Target: reactive intermediate/imine deaminase from unclassified Betaproteobacteria.

Target sequence: MIPVDPHTGERLHGTLTSEAHVIFGNLKLLLEAAGSSLDRLVQVHALIYDSIEYDVLNRVYRQYVANGPPARTVWSAQIEAGFKVQLDVIAAA

Starting nanobody (VHH) sequence: QVQLQESGGGLVQAGGSLRLSCAASGSISSFINMGWYRQAPGKLRELVAAIANDGLRVYADSVKGRFTISRDNAKNTVYLQMNSLKAEDTAVYYCNALRLEDDRPLHYWGQGTQVTVSS

The two are predicted to dock like this:
């Protein structure tokens, strides 16, 4: 999940911390609109631009996924358009 | 510190319309997202509609097609147009906004405005 304008494809850049908060904040809205919640995450795939920032990702992640965490895989790779973090998730309805 | 002020609630007959406003004391273009939640007596608070800074709009299934969220950055205000109101829409409606301040997420809430739909 990334904050993307569907019309233009533009993305919000920042520190990994700021990008992660934008992603989780908007992910929460998407899940709630679908009758789900962050508490119902089953699987999280996280991509970070550099593995040295793994602890930064964890610090943000724990603020949103505190109890009963989902299965999570974290990869490091160069991300599209120079973003520092990307999430793909599966949640129960 | 940002304050949110809701207005536009009231009593309306089923099938009628109301427009809620949420005025912010600062620029709304700096918020990650803003939206509306509602809570009826004895029920959990639920998301109604939200608009993100990037233009993404989301709606709960129960209001899709009837409610429209919009914003006016010049007036620092978010609106919820509520059409074809039903008795189940009766609730206190709260404005919510999310902002990052020094990389910390801060949620701002209004005091709420009552919407009552009579038959």
């Amino acid at each position: 999940m990334i904050p993307v304008d569907p019309h233009t494809g533009e993305r919000l850049h920042g520190t990994l911390t700021s990008e992660a908060h934008v992603i989780f904040g908007n992910l929460k809205l998407l899940l709630e609109a679908a009758g789900s919640s962050l508490d119902r995450l089953v699987q999280v795939h996280a991509l970070i631009y550099d593995s040295i920032e793994y602890d930064v990702l964890n610090r943000v992640y724990r603020q949103y996924v505190a109890n009963g965490p989902p299965a999570r895989t974290v990869w490091s790779a160069q991300i599209e358009a120079g973003f520092k973090v990307q999430l793909d998730v599966i949640a129960a309805a | 510190q940002v304050q949110l002020q809701e207005s536009g609630g009231g009593l309306v007959q089923a099938g009628g319309s109301l427009r809620l406003s949420c005025a912010a004391s600062g620029s709304i273009s700096s918020f990650i997202n803003m939206g509306w939640y509602r809570q009826a007596p004895g029920k959990l608070r639920e998301l109604v509609a939200a608009i993100a800074n990037d233009g993404l709009r989301v709606y709960a299934d129960s209001v899709k097609g009837r409610f429209t969220i919009s914003r006016d950055n010049a007036k620092n205000t978010v609106y919820l147009q509520m059409n074809s109101l039903k008795a189940e829409d009766t609730a206190v409606y709260y404005c919510n906004a999310l902002r990052l301040e020094d990389d910390r997420p801060l949620h701002y809430w209004g005091q709420g405005t009552q919407v009552t739909v009579s038959s």

All structures and binding changes were predicted computationally rather than measured.

## Trial 1: A52Y/P105L

The A52Y/P105L substitutions compromised predicted affinity relative to the starting design. Binder Ala52 in CDR2 had grazed target Asn26, and Pro105 in CDR3 had rested against target His21. The variant could not be placed reliably, and neither enlargement could be blamed individually.

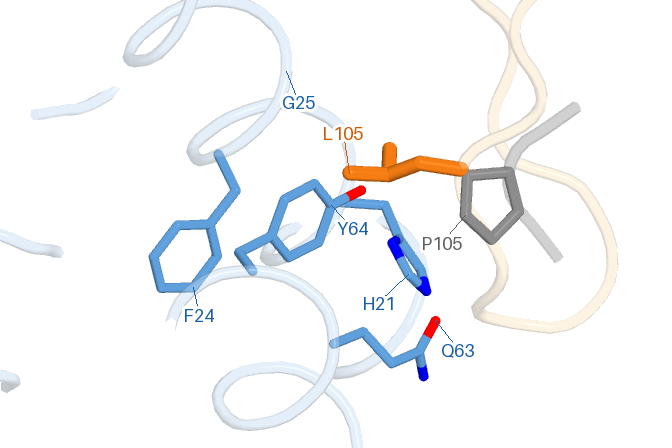
P105L overlaid on the earlier pose, with the old side chain gray, the new one orange and target residues, including His21, Gln63 and Tyr64, blue. These views use one predicted model apiece and draw its polar contacts as dashes; some don't hold up in repeat predictions, and the text doesn't count them.

## Trial 2: L56M/D103F

L56M/D103F loosened the binder's modelled hold. Binder Leu56 in CDR2 had contacted target Leu30, while Asp103 in CDR3 had met target Thr17 and formed a backbone hydrogen bond to His21. Phenylalanine may have suited that polar patch poorly, but the variant's pose was uncertain and the effects were not separable.

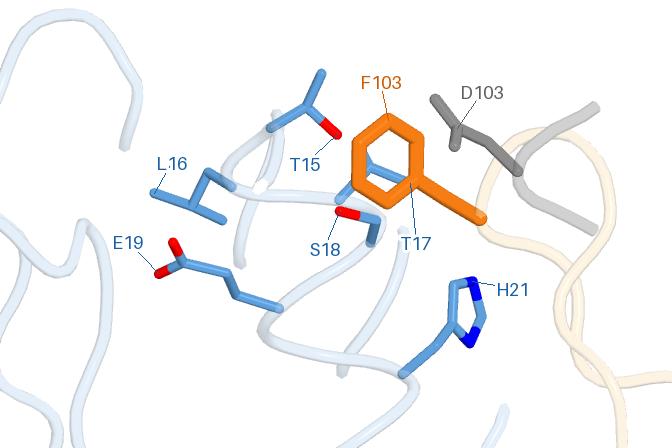
D103F overlaid on the earlier pose, with target Thr15, Thr17 and His21.

## Trial 3: D103N

With D103N introduced, predicted affinity fell. Asparagine preserved the approximate shape of binder Asp103, beside target Thr17 and His21, but removed its charge. This suggested that the carboxylate mattered, although no dependable pose showed how.

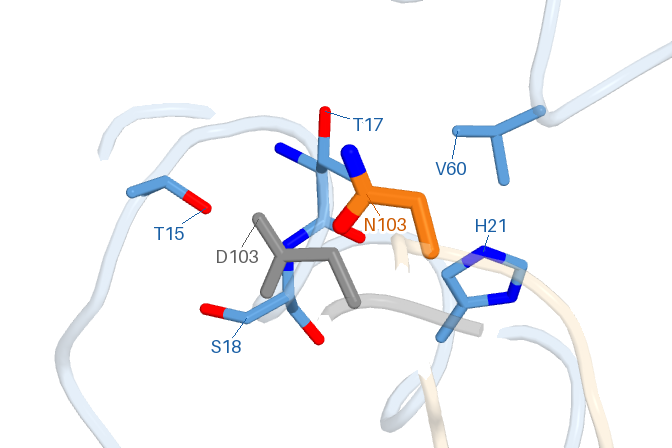
D103N overlaid on the earlier pose, with target Thr17, Ser18 and His21.

## Trial 4: I32N/P105A

I32N/P105A was tested, and computed affinity worsened. Binder Ile32 in CDR1 had lain against target Val22, and Pro105 against target His21. Both substitutions reduced nonpolar surface, a plausible cost, but the new contacts remained unresolved.

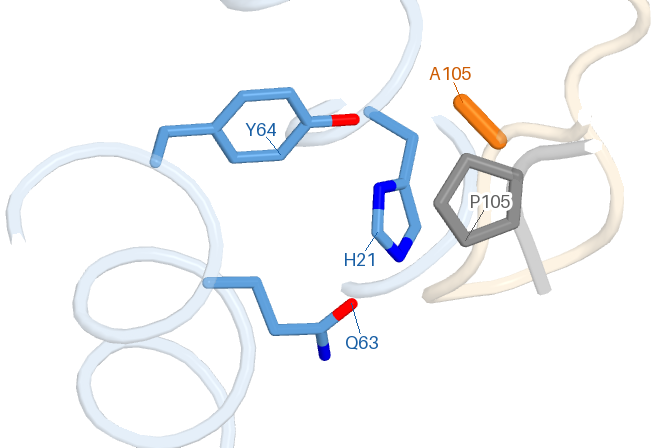
P105A overlaid on the earlier pose, with target His21, Gln63 and Tyr64.

## Trial 5: I32D

Introduced into the starting design, I32D produced a loss in predicted binding. No trustworthy pose emerged. Replacing the binder's isoleucine with a carboxylate beside hydrophobic target Val22 probably sacrificed packing and added a cost for stripping water from the charge.

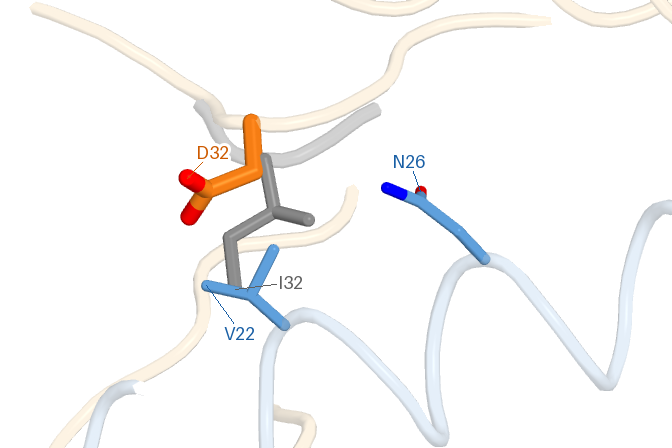
I32D overlaid on the earlier pose, with target Val22 and Asn26.

## Trial 6: A52P

The A52P substitution weakened predicted affinity. The marginal contact of binder Ala52 with target Asn26 did not explain this, and the variant's placement was uncertain. Proline restricts the backbone and may have distorted CDR2.

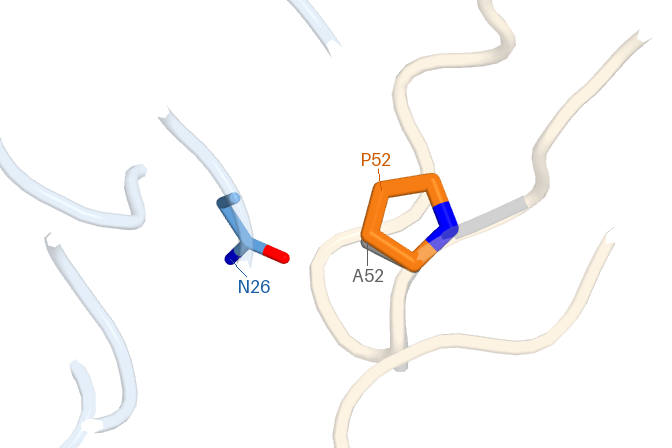
A52P overlaid on the earlier pose, with target Asn26.

## Trial 7: I32V

I32V tightened the binder's modelled hold relative to the start. Binder Val32 contacted target Val22 as isoleucine had, so the contacts did not explain the gain. A shorter side chain, still branched and hydrophobic, may have fitted more easily. This variant became the working design.

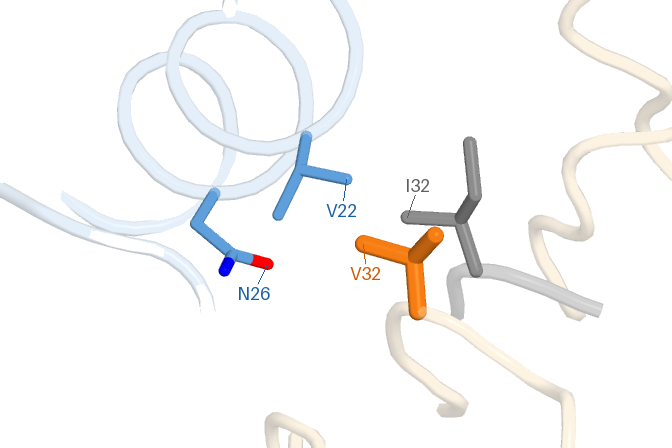
I32V with target Val22 and Asn26.

## Trial 8: D54N/L100V

With D54N/L100V introduced, predicted affinity rose sharply. In CDR2, binder Asp54 had touched target Val4, whereas Asn54 lay along the target loop at Thr8, Gly9 and Glu10 and hydrogen-bonded to the Thr8 backbone. Unlike a carboxylate, the neutral amide can donate a hydrogen bond and would not repel Glu10.

In CDR3, binder Val100 kept leucine's contacts with target Ser18 and His21 and added Val22. Binder Leu98 and Asp103 gained contacts with target Gly25 and Thr15, respectively. Binder Ser29 and Asn53 left target His7 and Pro6, and binder Asn33 lost its hydrogen bond to the Gly25 backbone. Neither substitution could be credited alone, and both were carried forward.

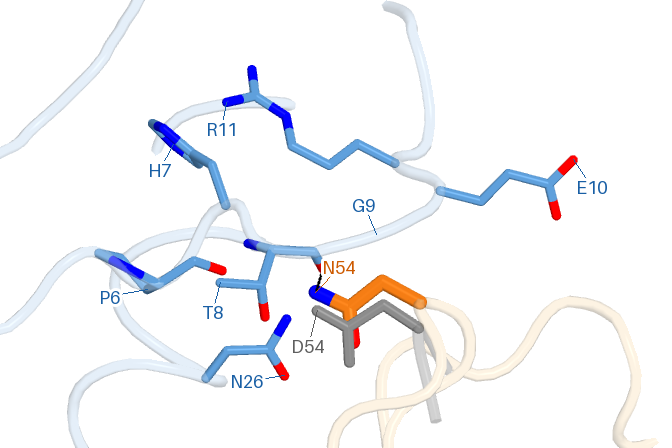
D54N with target residues including Thr8, Gly9 and Glu10.

## Trial 9: V32L/D103Q

For V32L/D103Q, computed affinity worsened relative to the working design. Binder Leu32 met target His21 instead of Val22. Binder Asp103 had hydrogen-bonded to target Thr15 and touched Thr17, whereas Gln103 made backbone hydrogen bonds to target His21 and Gln63. The bond between binder Asn33 and target Asn26 disappeared, and gains such as a bond from binder Tyr37 to target Lys28 apparently did not compensate. Either longer side chain could have disturbed the fit.

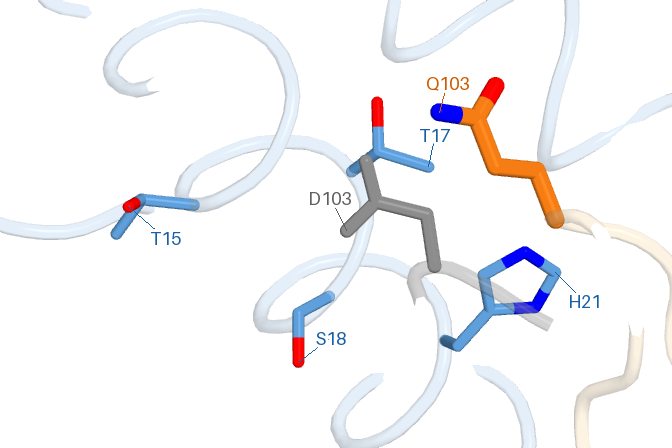
D103Q with target Thr15, Thr17, Ser18 and His21.

## Trial 10: D103R

In the working design, D103R produced a large loss in predicted binding. A long cation replaced the binder's short carboxylate, probably forfeiting the hydrogen bond to target Thr15, although the complex could not be modelled with confidence.

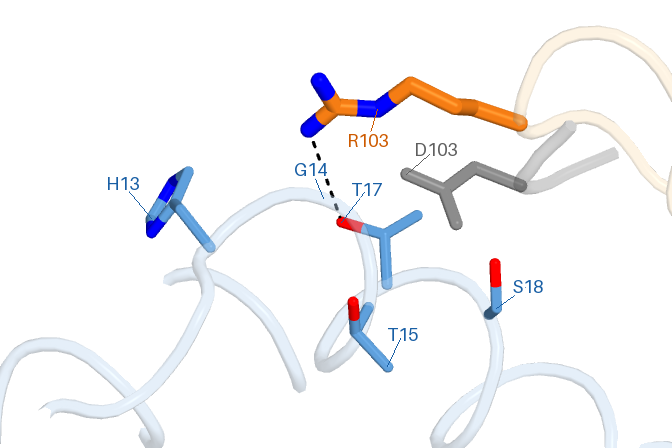
D103R with target residues including Thr15 and Thr17.

## Trial 11: P105L

The P105L substitution severely compromised predicted affinity. Binder Leu105 retained target His21 and reached Gln63 and Tyr64, but the pose shifted. Binder Val32 left target Val22, while binder Asn33 and Asn54 lost their hydrogen bonds to target Asn26 and Thr8. Proline's rigidity may have held CDR3 in a shape compatible with those contacts.

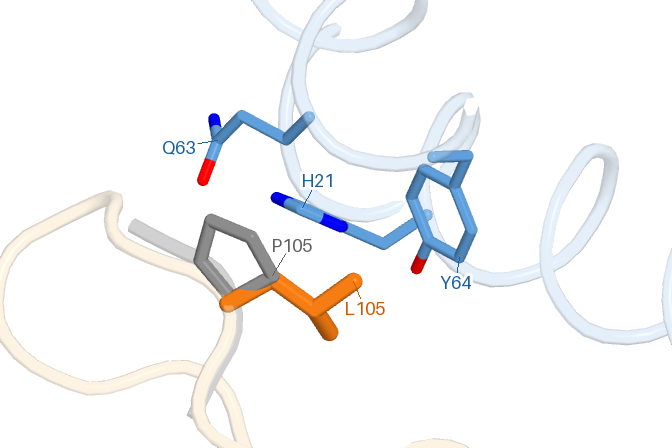
P105L with target His21, Gln63 and Tyr64, the earlier binder overlaid on the variant's pose.

## Trial 12: A50T

A50T left the modelled hold much looser. The methyl group of binder Ala50 in CDR2 had sat against Leu29 on a target helix. No reliable pose was obtained, but threonine was plausibly too bulky or polar for that hydrophobic contact.

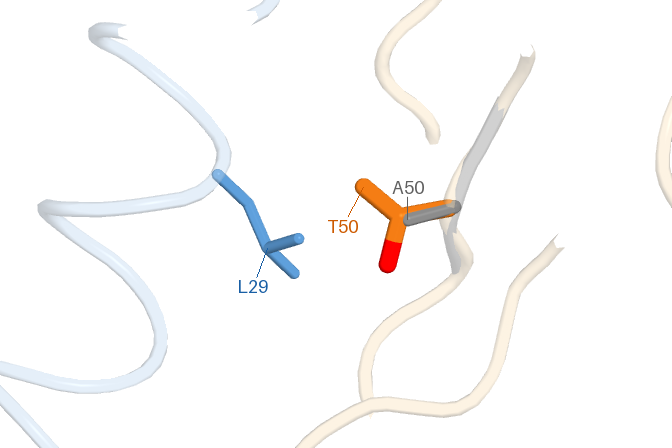
A50T overlaid on the earlier pose, with target Leu29.

## Trial 13: P105Q

With P105Q introduced, predicted affinity fell steeply. Binder Pro105 had leaned on target His21, and glutamine's contacts could not be established. Since polar and nonpolar replacements both fared badly, the proline ring itself appeared important.

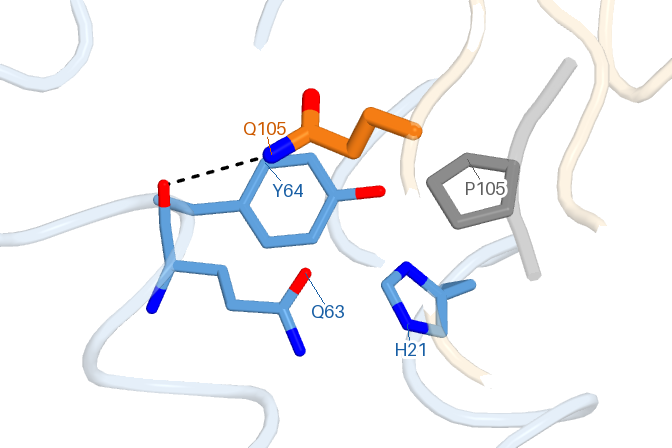
P105Q with target His21, Gln63 and Tyr64.

## Trial 14: N33D

N33D was tested, and computed affinity worsened greatly. Binder Asp33 in CDR1 still touched target Leu29 but lacked asparagine's hydrogen bond to Asn26. The pose moved, separating binder Val32 from target Val22 and binder Asn54 from target Thr8 and Gly9, while binder Pro105 reached target Gln63 and Tyr64. The amide, with its ability to donate a hydrogen bond, had probably helped align the binder.

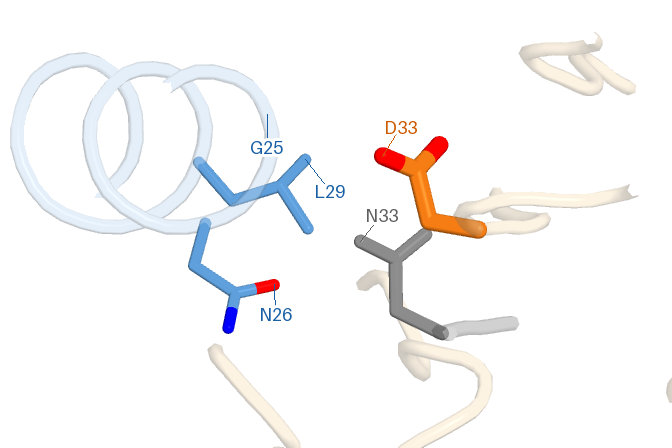
N33D with target Gly25, Asn26 and Leu29.

## Trial 15: Y59G

Introduced into the working design, Y59G produced essentially no change in predicted binding. Binder position 59 in CDR2 only skimmed target Ala33 before and after, suggesting that the aromatic ring contributed little to the interface. The substitution was not retained.

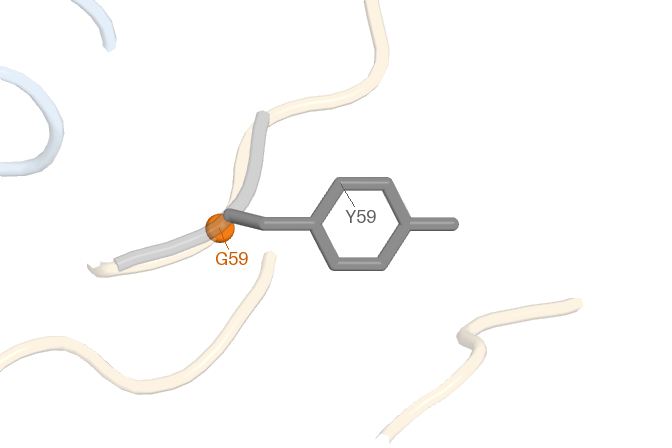
Y59G, with no target residue close enough to be drawn.

## Trial 16: V58I

The V58I substitution boosted predicted affinity. In CDR2, binder Val58 had contacted target Leu29, Leu30 and Ala33, whereas Ile58 engaged only the leucines. Binder Asn54 lost target Glu10, and binder Leu56 eased away from Leu30. These losses did not explain the gain, though the extra carbon may have filled space against the leucines more snugly. V58I joined the working design.

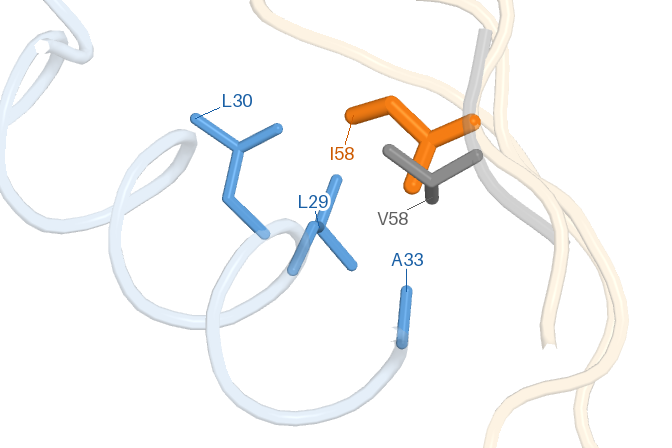
V58I with target Leu29, Leu30 and Ala33.

## Trial 17: L98N

L98N left the modelled hold far looser than in the working design. Binder Leu98 in CDR3 had covered target Gly25, whereas Asn98 found no stable partner. The binder shifted toward target Gln63 and Tyr64, losing its hydrogen bond from Asn33 and its contacts from Asn53 and Asn54 to target Leu12 and Gly9. Leucine had probably filled the shallow hollow that glycine leaves on a helix.

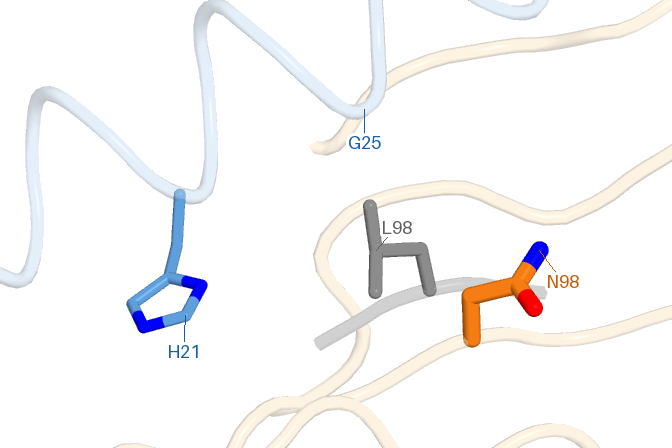
L98N with target His21 and Gly25.

## Trial 18: L56W

With L56W introduced, predicted affinity fell. Binder Trp56 pressed against target Leu30, which Leu56 had only brushed, but binder Asn54 lost contact with target Gly9. The bulky indole may have displaced the neighboring part of CDR2.

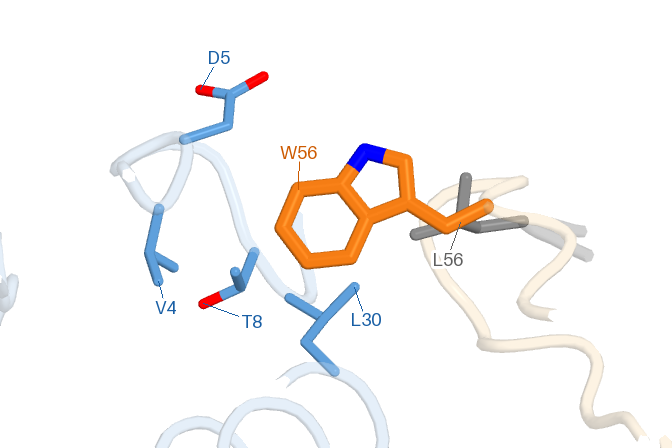
L56W with target Val4, Asp5, Thr8 and Leu30.

## Final design and target preferences

The best design carried I32V/D54N/V58I/L100V. Its interface was modelled with confidence, and its predicted binding far exceeded that of the start.

Final sequence: QVQLQESGGGLVQAGGSLRLSCAASGSISSFVNMGWYRQAPGKLRELVAAIANNGLRIYADSVKGRFTISRDNAKNTVYLQMNSLKAEDTAVYYCNALRVEDDRPLHYWGQGTQVTVSS

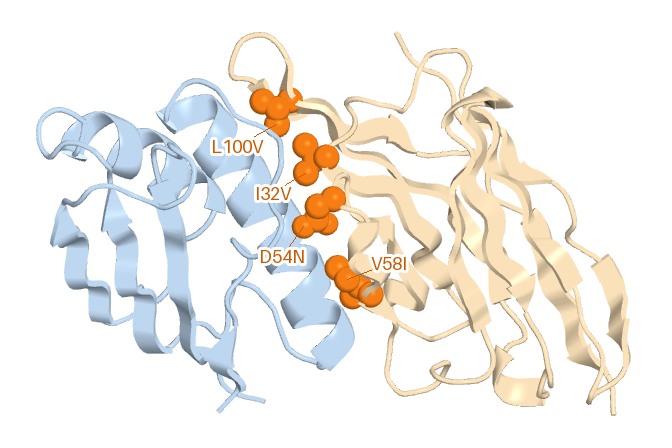
The final complex, with the target pale blue, the binder pale orange and side chains differing from the start as orange spheres.

Against the target's helical surface, the predictions favored closely sized nonpolar binder residues: Val32 at target Val22 and nearby Leu12, Ala50 at Leu29, Ile58 at Leu29 and Leu30, Leu98 at Gly25, and Pro105 at His21. The favored polar groups were the binder's Asn33 amide at target Asn26 and its Asp103 carboxylate near target Thr15. Binder Asn54, at target Gly9, and Val100, at target Ser18, His21 and Val22, were favored as a pair. Binder framework residues Tyr37, hydrogen-bonded to target Glu32, and Leu47, against target Leu29, Glu32 and Ala33, also formed part of the interface but were never varied.

The predictions disfavored acidic residues at binder positions 32 and 33, added bulk at 50 and 56, proline at 52, a polar residue at 98, and every tested replacement of Asp103 or Pro105. New contacts with target Gln63 or Tyr64 consistently came with loss of the hydrogen bond from binder Asn33 to target Asn26 and with weaker predicted binding, so the predictions favored preserving the existing alignment over reaching for additional contacts.